# Mutating a minibinder against a putative pre-16S rRNA nuclease

The target is a putative pre-16S rRNA nuclease from Pseudomonadota, and the sequence shown may be one domain of it. The site is mostly helical, with a short piece of strand and some loop residues, and it mixes hydrophobic, polar and charged side chains.

Target sequence: MNINKFKNKIIKNKPLLGIDFGEKRIGLALSDSLLMIASPYKIVYSVKEFDAEIQKLDLGGVIVGYPLQMNGEEGEIAKKARAFGDRIYTKFKLPIFLKDERLSSCAVERMMIEEFDLSREKRKKAIDKNAAAFILQGFLDQLSNIKE

Starting binder, 64 residues: PPNLPEEEIARLRADVARELDETYPGVEKPSKKQLGDFLLLMMDRYNPAYHYYIAEYLVSVLNQ

Folding the sequences together gives this model.
Amino acid sequence: MNINKFKNKIIKNKPLLGIDFGEKRIGLALSDSLLMIASPYKIVYSVKEFDAEIQKLDLGGVIVGYPLQMNGEEGEIAKKARAFGDRIYTKFKLPIFLKDERLSSCAVERMMIEEFDLSREKRKKAIDKNAAAFILQGFLDQLSNIKE
Amino acid sequence: PPNLPEEEIARLRADVARELDETYPGVEKPSKKQLGDFLLLMMDRYNPAYHYYIAEYLVSVLNQ
Repeated sequence: MNINKFKNKIIKNKPLLGIDFGEKRIGLALSDSLLMIASPYKIVYSVKEFDAEIQKLDLGGVIVGYPLQMNGEEGEIAKKARAFGDRIYTKFKLPIFLKDERLSSCAVERMMIEEFDLSREKRKKAIDKNAAAFILQGFLDQLSNIKE
Repeated sequence: PPNLPEEEIARLRADVARELDETYPGVEKPSKKQLGDFLLLMMDRYNPAYHYYIAEYLVSVLNQ
């Protein structure tokens, strides 16, 4: 996935949707229309619920978390996340970007480990609660760096 | 890190400093454990766009 191609396809002055895909729940986040800040939006529990939500939104594009295995292989959940993104593109005609989650071990998690020695359980809980927003914010930060 | 205006970052740091003092009143230098627990509390209260700057501030407090 090429970020420059995605940037050229997004609909200007509209928010982006961030997605933390899971088989039992789908975490959603929204950006502002200036693409600066990601906020948690909603958790939905089925594809039918997701479709109902996305129809209410006026989006410029969609960012889907892409949970590759650490060795770079596409495991089963990453395959399903990609397929979910492909479905959104086909059904709603919105541009899709797959955000590699291996590279989004955010600076915050690094500080949790290195500076504060926070346990894996505490880190996972804090990050999972915010997962869709972290995914989307990581993309927004990446996007702002290529504009300059 | 998110590209936030410097004024917003400064206001955030002031608010977080006040909340830190309120959370651990009378504690001149919070411990590493106290700051880590406080970071988790702030992550519940604040939008993810602010989390980097909050963590960065708390690292600065730890290293004072």

All structures and binding effects described here are predicted by computation, and none is measured.

At the start, the binder's second and third helices lay hydrophobic side chains against target residues including Val108, Met111, Met112 and Phe116. Binder Lys32, Asp37 and Asp44 form salt bridges with target Asp117, Lys122 and Lys129, respectively, and the loop between the two helices meets target Ala38 and Ser39. Each variant is made from, and compared with, the current lead, meaning the best design so far.

1. What does Asn3→Arg do in the binder's opening loop, where the asparagine just grazes target Asp141 and Ser144? The variant scores about level with the starting design, which remains the current lead. Arg3 only brushes target Met36 and Ser144, and binder Pro2 loses its contact with target Asp141. No salt bridge forms, which may be why the added charge brings nothing.

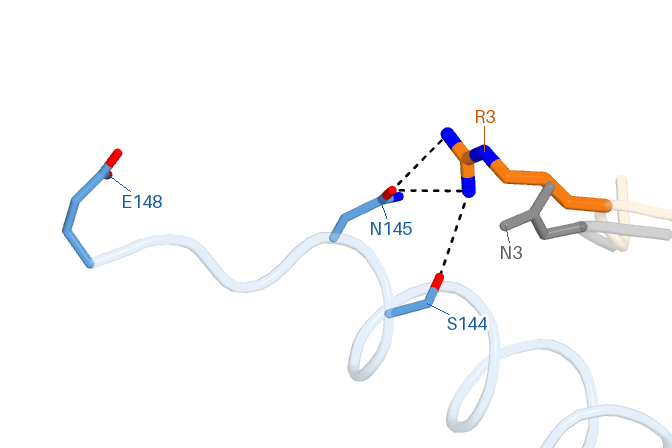
Asn3→Arg is shown near target Ser144, Asn145 and Glu148, with the old side chain gray, the new one orange and target residues blue. Throughout, dashed lines are the polar contacts of just the one model drawn; the description keeps to bonds found in a majority of the models.

2. Binder Pro2 rests against target Gln137 and Asp141, while Pro48, at the start of the third helix, lies on target Asn130 and Ala133. How does Pro2→Ser/Pro48→Val fare? It is predicted to strengthen binding and becomes the current lead, carrying both mutations forward. Ser2 hydrogen-bonds to target Gln137, Val48 meets target Ala133 and Phe134, and binder Leu58 now reaches target Phe116. Either the hydrogen bond or the new hydrophobic packing could be responsible, since the mutations arrive together.

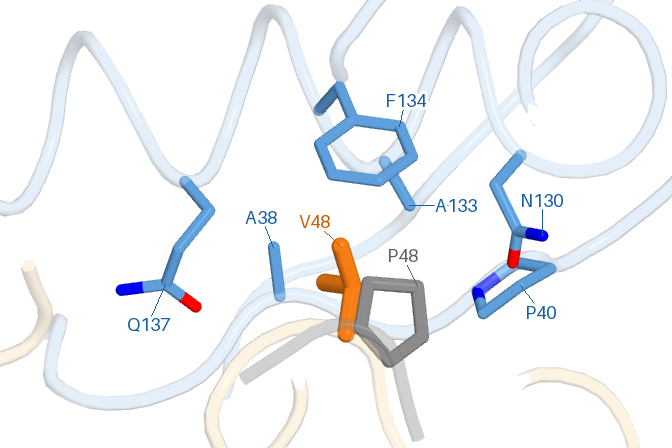
Pro48→Val is shown with target Ala38, Pro40, Asn130, Ala133, Phe134 and Gln137.

3. What follows from Ala55→Met/Asn63→Arg in the third helix, where Ala55 touches target Met111 and Asn63 skims target Glu115? The pair scores below the current lead and is dropped. Met55 reaches target Val108 as well as Met111, Arg63 forms a salt bridge with Glu115, and binder Ser2 gains a hydrogen bond to target Asp141. However, binder Met43, Tyr52 and Val59 lose their respective contacts with target Val108, Ala107 and Met111. The disturbed packing seems to outweigh the additions.

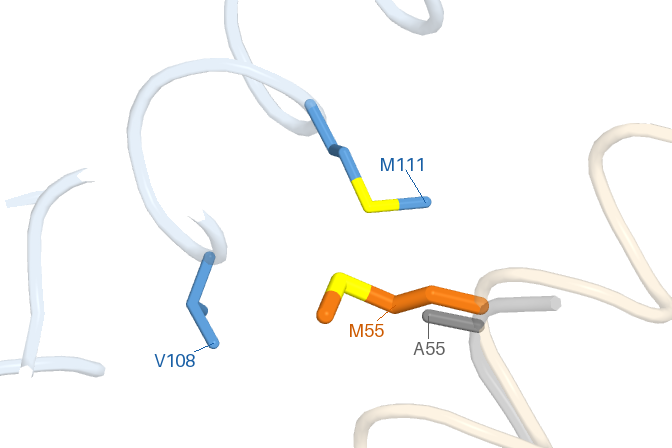
Ala55→Met is shown beside target Val108 and Met111.

4. Leu40, in the binder's second helix, lies against target Leu118 and Lys122, and binder Val48 against target Ala133 and Phe134. What is the effect of Leu40→Trp/Val48→Ser? The variant scores far below the current lead and is set aside. It cannot be placed reliably on the target, so its contacts are unknown. Tryptophan may be too bulky, or serine may give up useful hydrophobic contact, but neither effect is isolated.

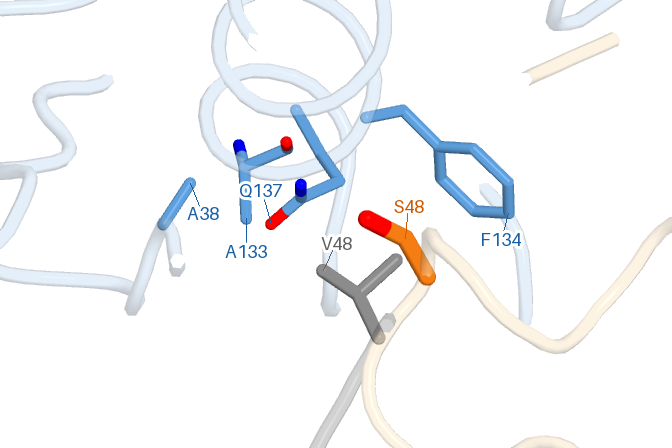
Val48→Ser is shown with target Ala38, Ala133, Phe134 and Gln137.

5. How about Leu40→Tyr/Ala49→Glu, which replaces that same leucine along with a third-helix alanine touching target Ile37? This pair is predicted to weaken binding greatly and is not kept. Again, no trustworthy bound arrangement emerges. An aromatic ring might crowd the leucine's space, and a carboxylate beside isoleucine might shed water without finding a partner, so either mutation could be the cause.

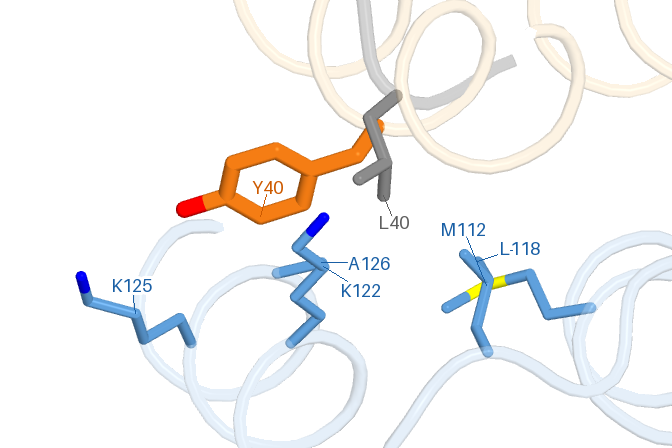
Leu40→Tyr is shown among target Met112, Leu118, Lys122, Lys125 and Ala126.

6. In the current lead, Asn3 hydrogen-bonds to target Ser144, and Leu39 of the second helix sits against target Phe116. Where does Asn3→Val/Leu39→Phe land? It scores far below the current lead, which stays. Val3 makes no lasting contact, while Phe39 spreads over target Val108, Met112 and Phe116. Binder Lys32 loses its salt bridge to target Asp117, and binder Met43 and Val59 come off target Val108 and Met111. The ring plausibly displaces its neighbors, although the missing hydrogen bond may also matter.

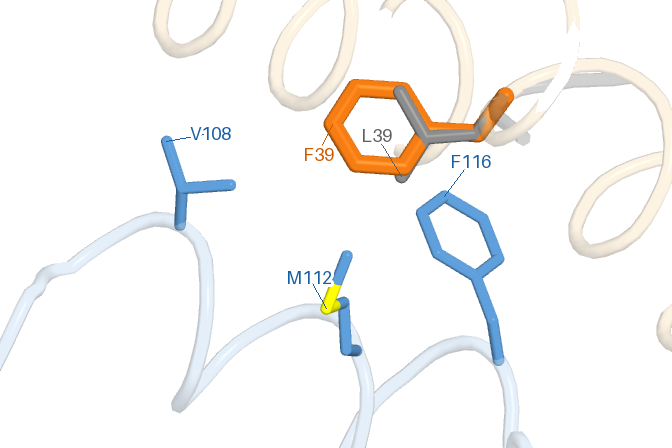
Leu39→Phe is shown with target Val108, Met112 and Phe116.

7. Does Gln34→Arg matter, at a second-helix position with no persistent target contact? Predicted binding is essentially unchanged, and the glutamine stays. Arg34 finds no steady partner either, probably because it lies too far from the target. Binder Leu4 picks up a contact with target Ile37, without evident benefit.

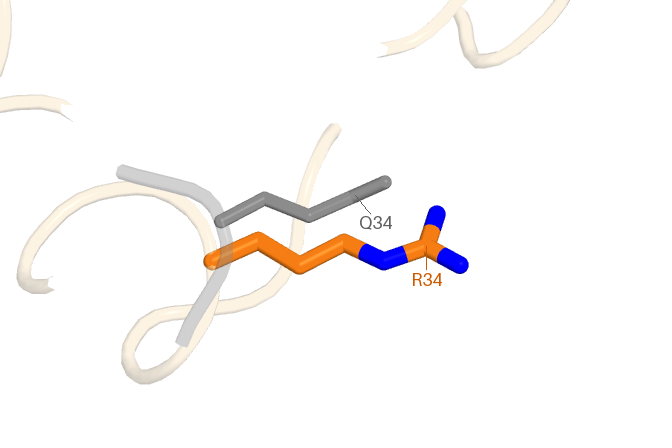
Gln34→Arg is shown with no target residue near enough to draw.

8. What happens with Leu40→Phe/His51→Arg, given that Leu40 contacts target Leu118 and Lys122, while third-helix His51 only grazes target Val108, Asn130 and Phe134? Predicted binding weakens sharply, and the variant is discarded. Its position on the target is too uncertain for contacts to be read. Tryptophan, tyrosine and phenylalanine at position 40 now share this result, suggesting that rings fit poorly there, though each comes with a second mutation.

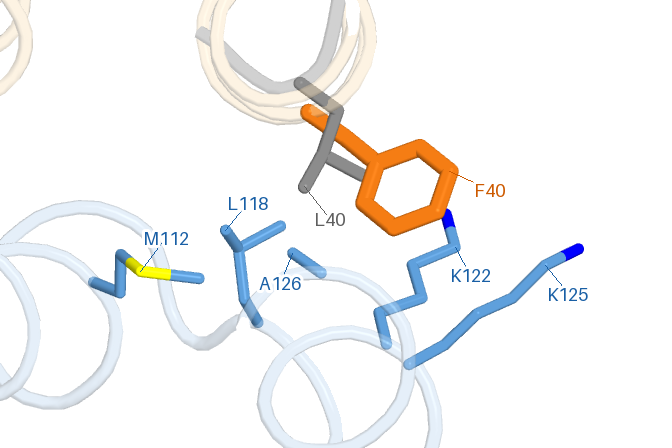
Leu40→Phe is shown among target Met112, Leu118, Lys122, Lys125 and Ala126.

9. What does Asn63→Arg do alone, starting from the asparagine's faint contact with target Glu115? It scores on a par with the current lead and is not adopted. The salt bridge to Glu115 forms again, while binder Leu58 slips off target Phe116. A salt bridge at the edge of an interface competes with water and may be worth little. This result also points toward Met55 as the burden in variant 3.

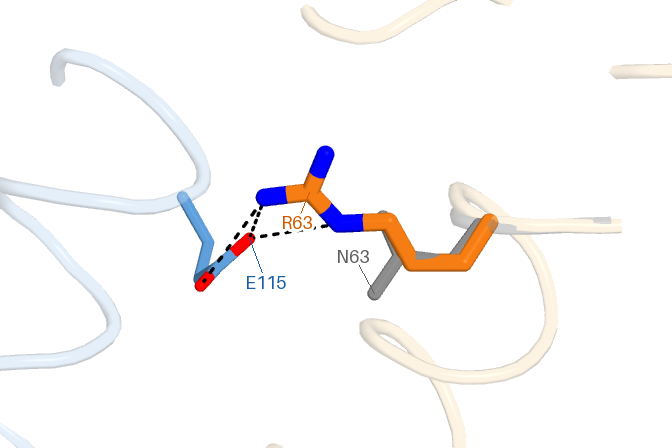
Asn63→Arg is shown beside target Glu115.

10. Binder His51 lightly touches target Val108, Asn130 and Phe134. How does His51→Ile compare? There is no appreciable change in predicted binding, so the histidine stays. Ile51 settles against Val108 and binder Met43 loses its contact there, while binder Leu39 gains one with target Met112. Hydrophobic contact appears to be redistributed with little net gain.

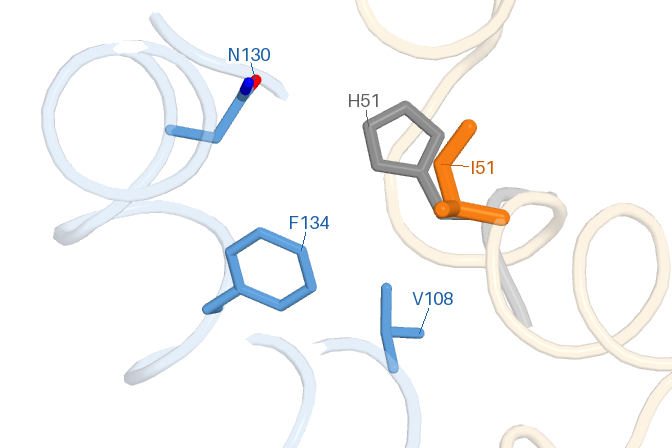
His51→Ile is shown with target Val108, Asn130 and Phe134.

11. What comes of Ala55→Met by itself, lengthening the side chain that rests on target Met111? The variant scores far below the current lead and is rejected. Met55 touches target Val108 and Met111, and binder Ser2 gains a hydrogen bond to target Asp141. Farther along the third helix, though, Val59 leaves target Met111 and Leu62 leaves target Glu115 and Phe116. Methionine probably acts as a wedge, propping the helix away. Why the penalty is smaller alongside Arg63 is uncertain, although Leu62 keeps its contacts in that variant.

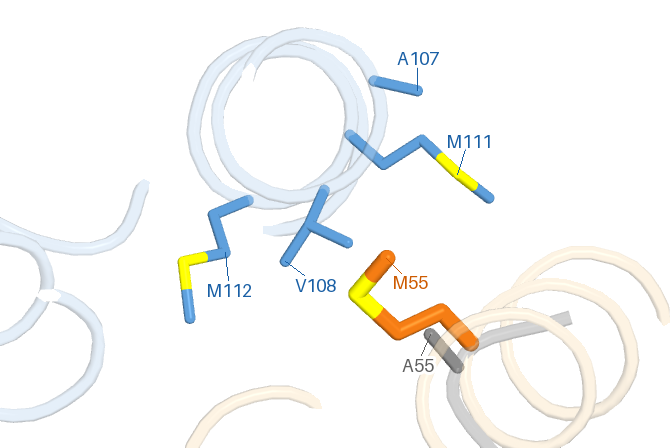
Ala55→Met is shown with target Ala107, Val108, Met111 and Met112.

12. In the second helix, Leu40 meets target Leu118 and Lys122, and Met43 meets target Val108, Met112 and Ala126. How does the site respond to Leu40→Ile/Met43→Phe? The pair is predicted to weaken binding and is left behind. Ile40 contacts target Lys122 and Ala126, and Phe43 contacts target Val108, Met112 and Phe134. Binder Leu39 gains target Met112, binder His51 and Tyr52 gain Val108, and binder Leu62 loses target Glu115. These contacts do not readily explain the decline, though the less flexible replacements may fit with some strain.

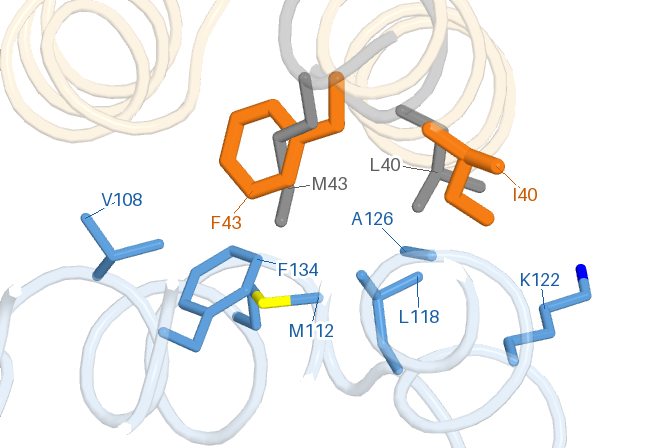
Leu40→Ile/Met43→Phe is shown with target Val108, Met112, Leu118, Lys122, Ala126 and Phe134.

13. What about Leu58→Lys, where the third-helix leucine leans on target Phe116? A large weakening of binding is predicted, and the leucine is retained. No dependable complex is obtained. Variant 9 loses the same Phe116 contact at no clear cost, so the likelier problem is the charge itself, placed beside a hydrophobic patch or disturbing the binder's own core.

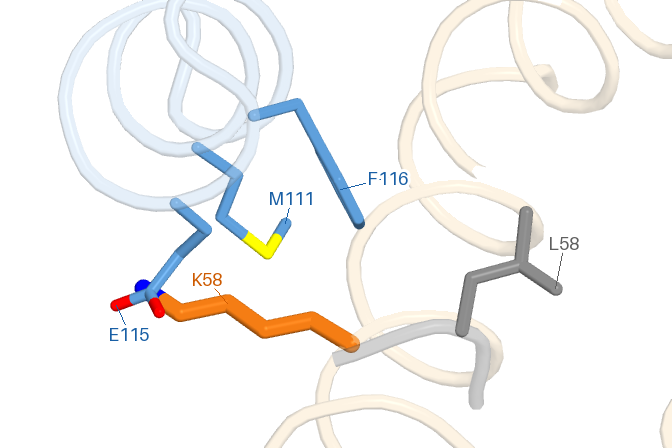
Leu58→Lys is overlaid on the current lead's pose, with target Met111, Glu115 and Phe116.

14. Asn47, in the loop between the binder's second and third helices, hydrogen-bonds to target Ser39 and the backbone of target Ala38. What does Asn47→Asp bring? It scores far above the current lead and takes its place, so Asp47 joins Ser2 and Val48. Asp47 keeps the hydrogen bond to Ser39, gives up the one to Ala38, and nestles against target Ile37 and Ser39. Binder Ser2 gains a hydrogen bond to target Asp141, and binder Ala49 reaches target Gln137. A carboxylate may accept the serine's hydrogen bond more strongly. Aspartate also often caps the start of a helix, so it could steady the third helix here.

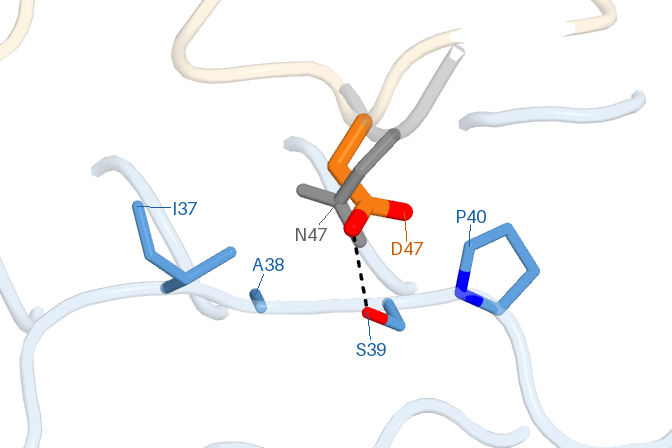
Asn47→Asp is shown with target Ile37, Ala38, Ser39 and Pro40.

15. In this new lead, His51 brushes target Val108 and Asn130, and Ala55 still rests on target Met111. How does His51→Ile/Ala55→Met turn out? It scores below the current lead and is not carried forward. Ile51 hardly reaches Val108, while Met55 spans target Val108, Met111 and Met112. Binder Ser2 gains a hydrogen bond to target Gln137, and binder Met43 trades target Val108 for Phe134. Binder Tyr52 and Val59 lose target Ala107 and Met111, again suggesting crowding beneath the third helix.

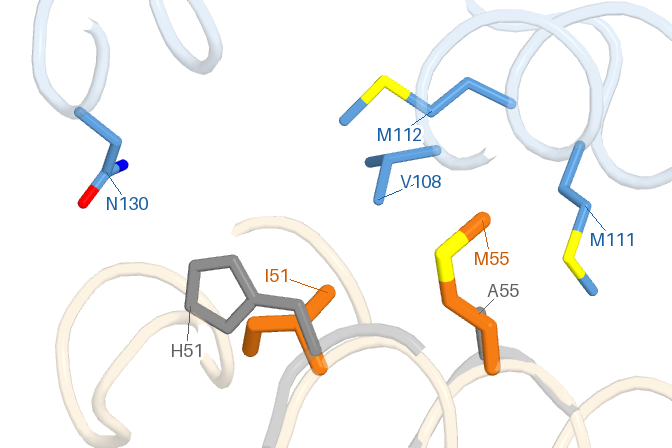
His51→Ile/Ala55→Met is shown with target Val108, Met111, Met112 and Asn130.

16. With Asp47 in place, what does Ala55→Met alone do at the contact with target Met111? It is predicted to weaken binding greatly, and the alanine stays. Met55 lies on target Val108 and Met111, while binder Met43, Tyr52 and Val59 lose target Val108, Ala107 and Met111, respectively. Every variant containing Met55 separates Val59 from Met111, which supports the idea that a small residue at position 55 lets its neighbors reach the target.

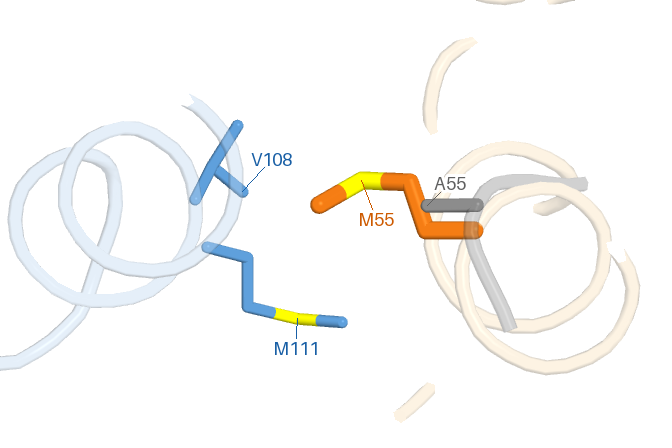
Ala55→Met is shown next to target Val108 and Met111.

17. And what of His51→Ile alone in this lead, replacing the histidine's glancing contacts with target Val108 and Asn130? This time it scores below the current lead, which is kept. Ile51 again takes over Val108 from binder Met43, which gains target Phe134, and binder Ser2 adds a hydrogen bond to target Gln137. Unlike in variant 10, binder Val59 and Leu62 lose target Met111 and Phe116, which may explain why a previously neutral mutation now has a cost. The contacts leave unclear why Ile51 softens the Met55 penalty in variant 15.

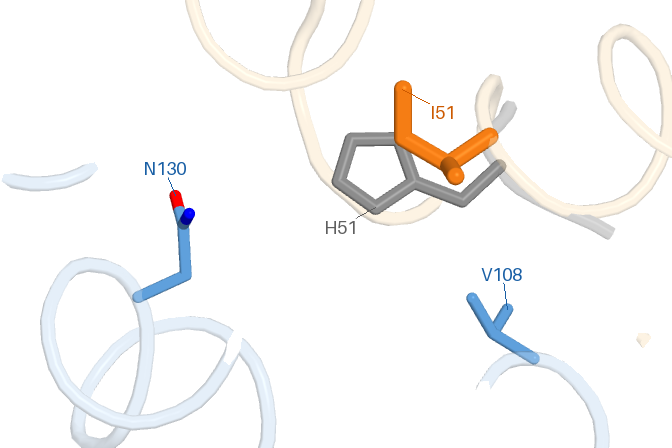
His51→Ile is shown beside target Val108 and Asn130.

18. In the second helix, Leu35 lies on target Phe116, and Gly36 just skirts target Phe116 and Leu118. What results from Leu35→Met/Gly36→Leu? The variant scores far below the current lead and is dropped. Its placement on the target is unreliable, so any reason is tentative. Glycine may permit a close approach that leucine blocks, but the change at position 35 could contribute too.

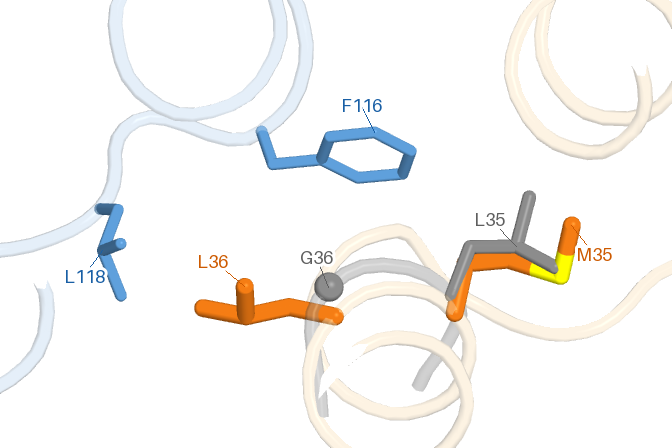
Leu35→Met/Gly36→Leu is shown with target Phe116 and Leu118.

The best design overall is variant 14, which carries Pro2→Ser/Asn47→Asp/Pro48→Val. It scores far above the starting design, and its interface is predicted with confidence.

Final sequence: PSNLPEEEIARLRADVARELDETYPGVEKPSKKQLGDFLLLMMDRYDVAYHYYIAEYLVSVLNQ

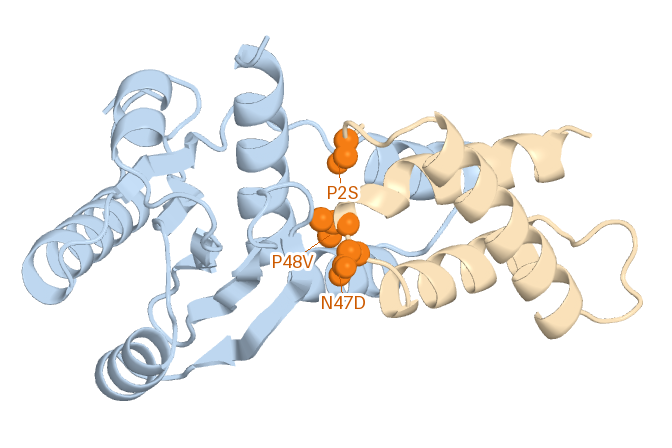
The whole final complex is shown with the target pale blue, the binder pale orange and the side chains that differ from the start as orange spheres.

For this target, the predictions favor a closely fitted hydrophobic face bordered by polar contacts. Binder Leu35, Leu39, Leu58, Val59 and Leu62 gather around target Phe116, and binder Tyr52, Ala55 and Val59 cover target Met111. Binder Met43 lies on target Val108 and Met112, and binder Leu40 on target Leu118 and Lys122. Binder Lys32, Asp37 and Asp44 supply charges complementary to target Asp117, Lys122 and Lys129, though no variant tests them directly.

The clearest predicted preferences are aspartate at binder position 47, facing target Ser39, a small alanine at 55 and a hydrophobic leucine at 58. Ser2 and Val48 are favored as a pair, and histidine is preferred to isoleucine at 51 once Asp47 is present. The predictions argue against methionine at 55 and lysine at 58. With less certainty, because those mutations come in pairs, they also disfavor aromatic rings at 39, 40 and 43 and added bulk at 36. Extra arginines at the periphery bring no predicted gain, and a larger side chain tends to be disfavored when its new contacts come at the expense of its neighbors' packing.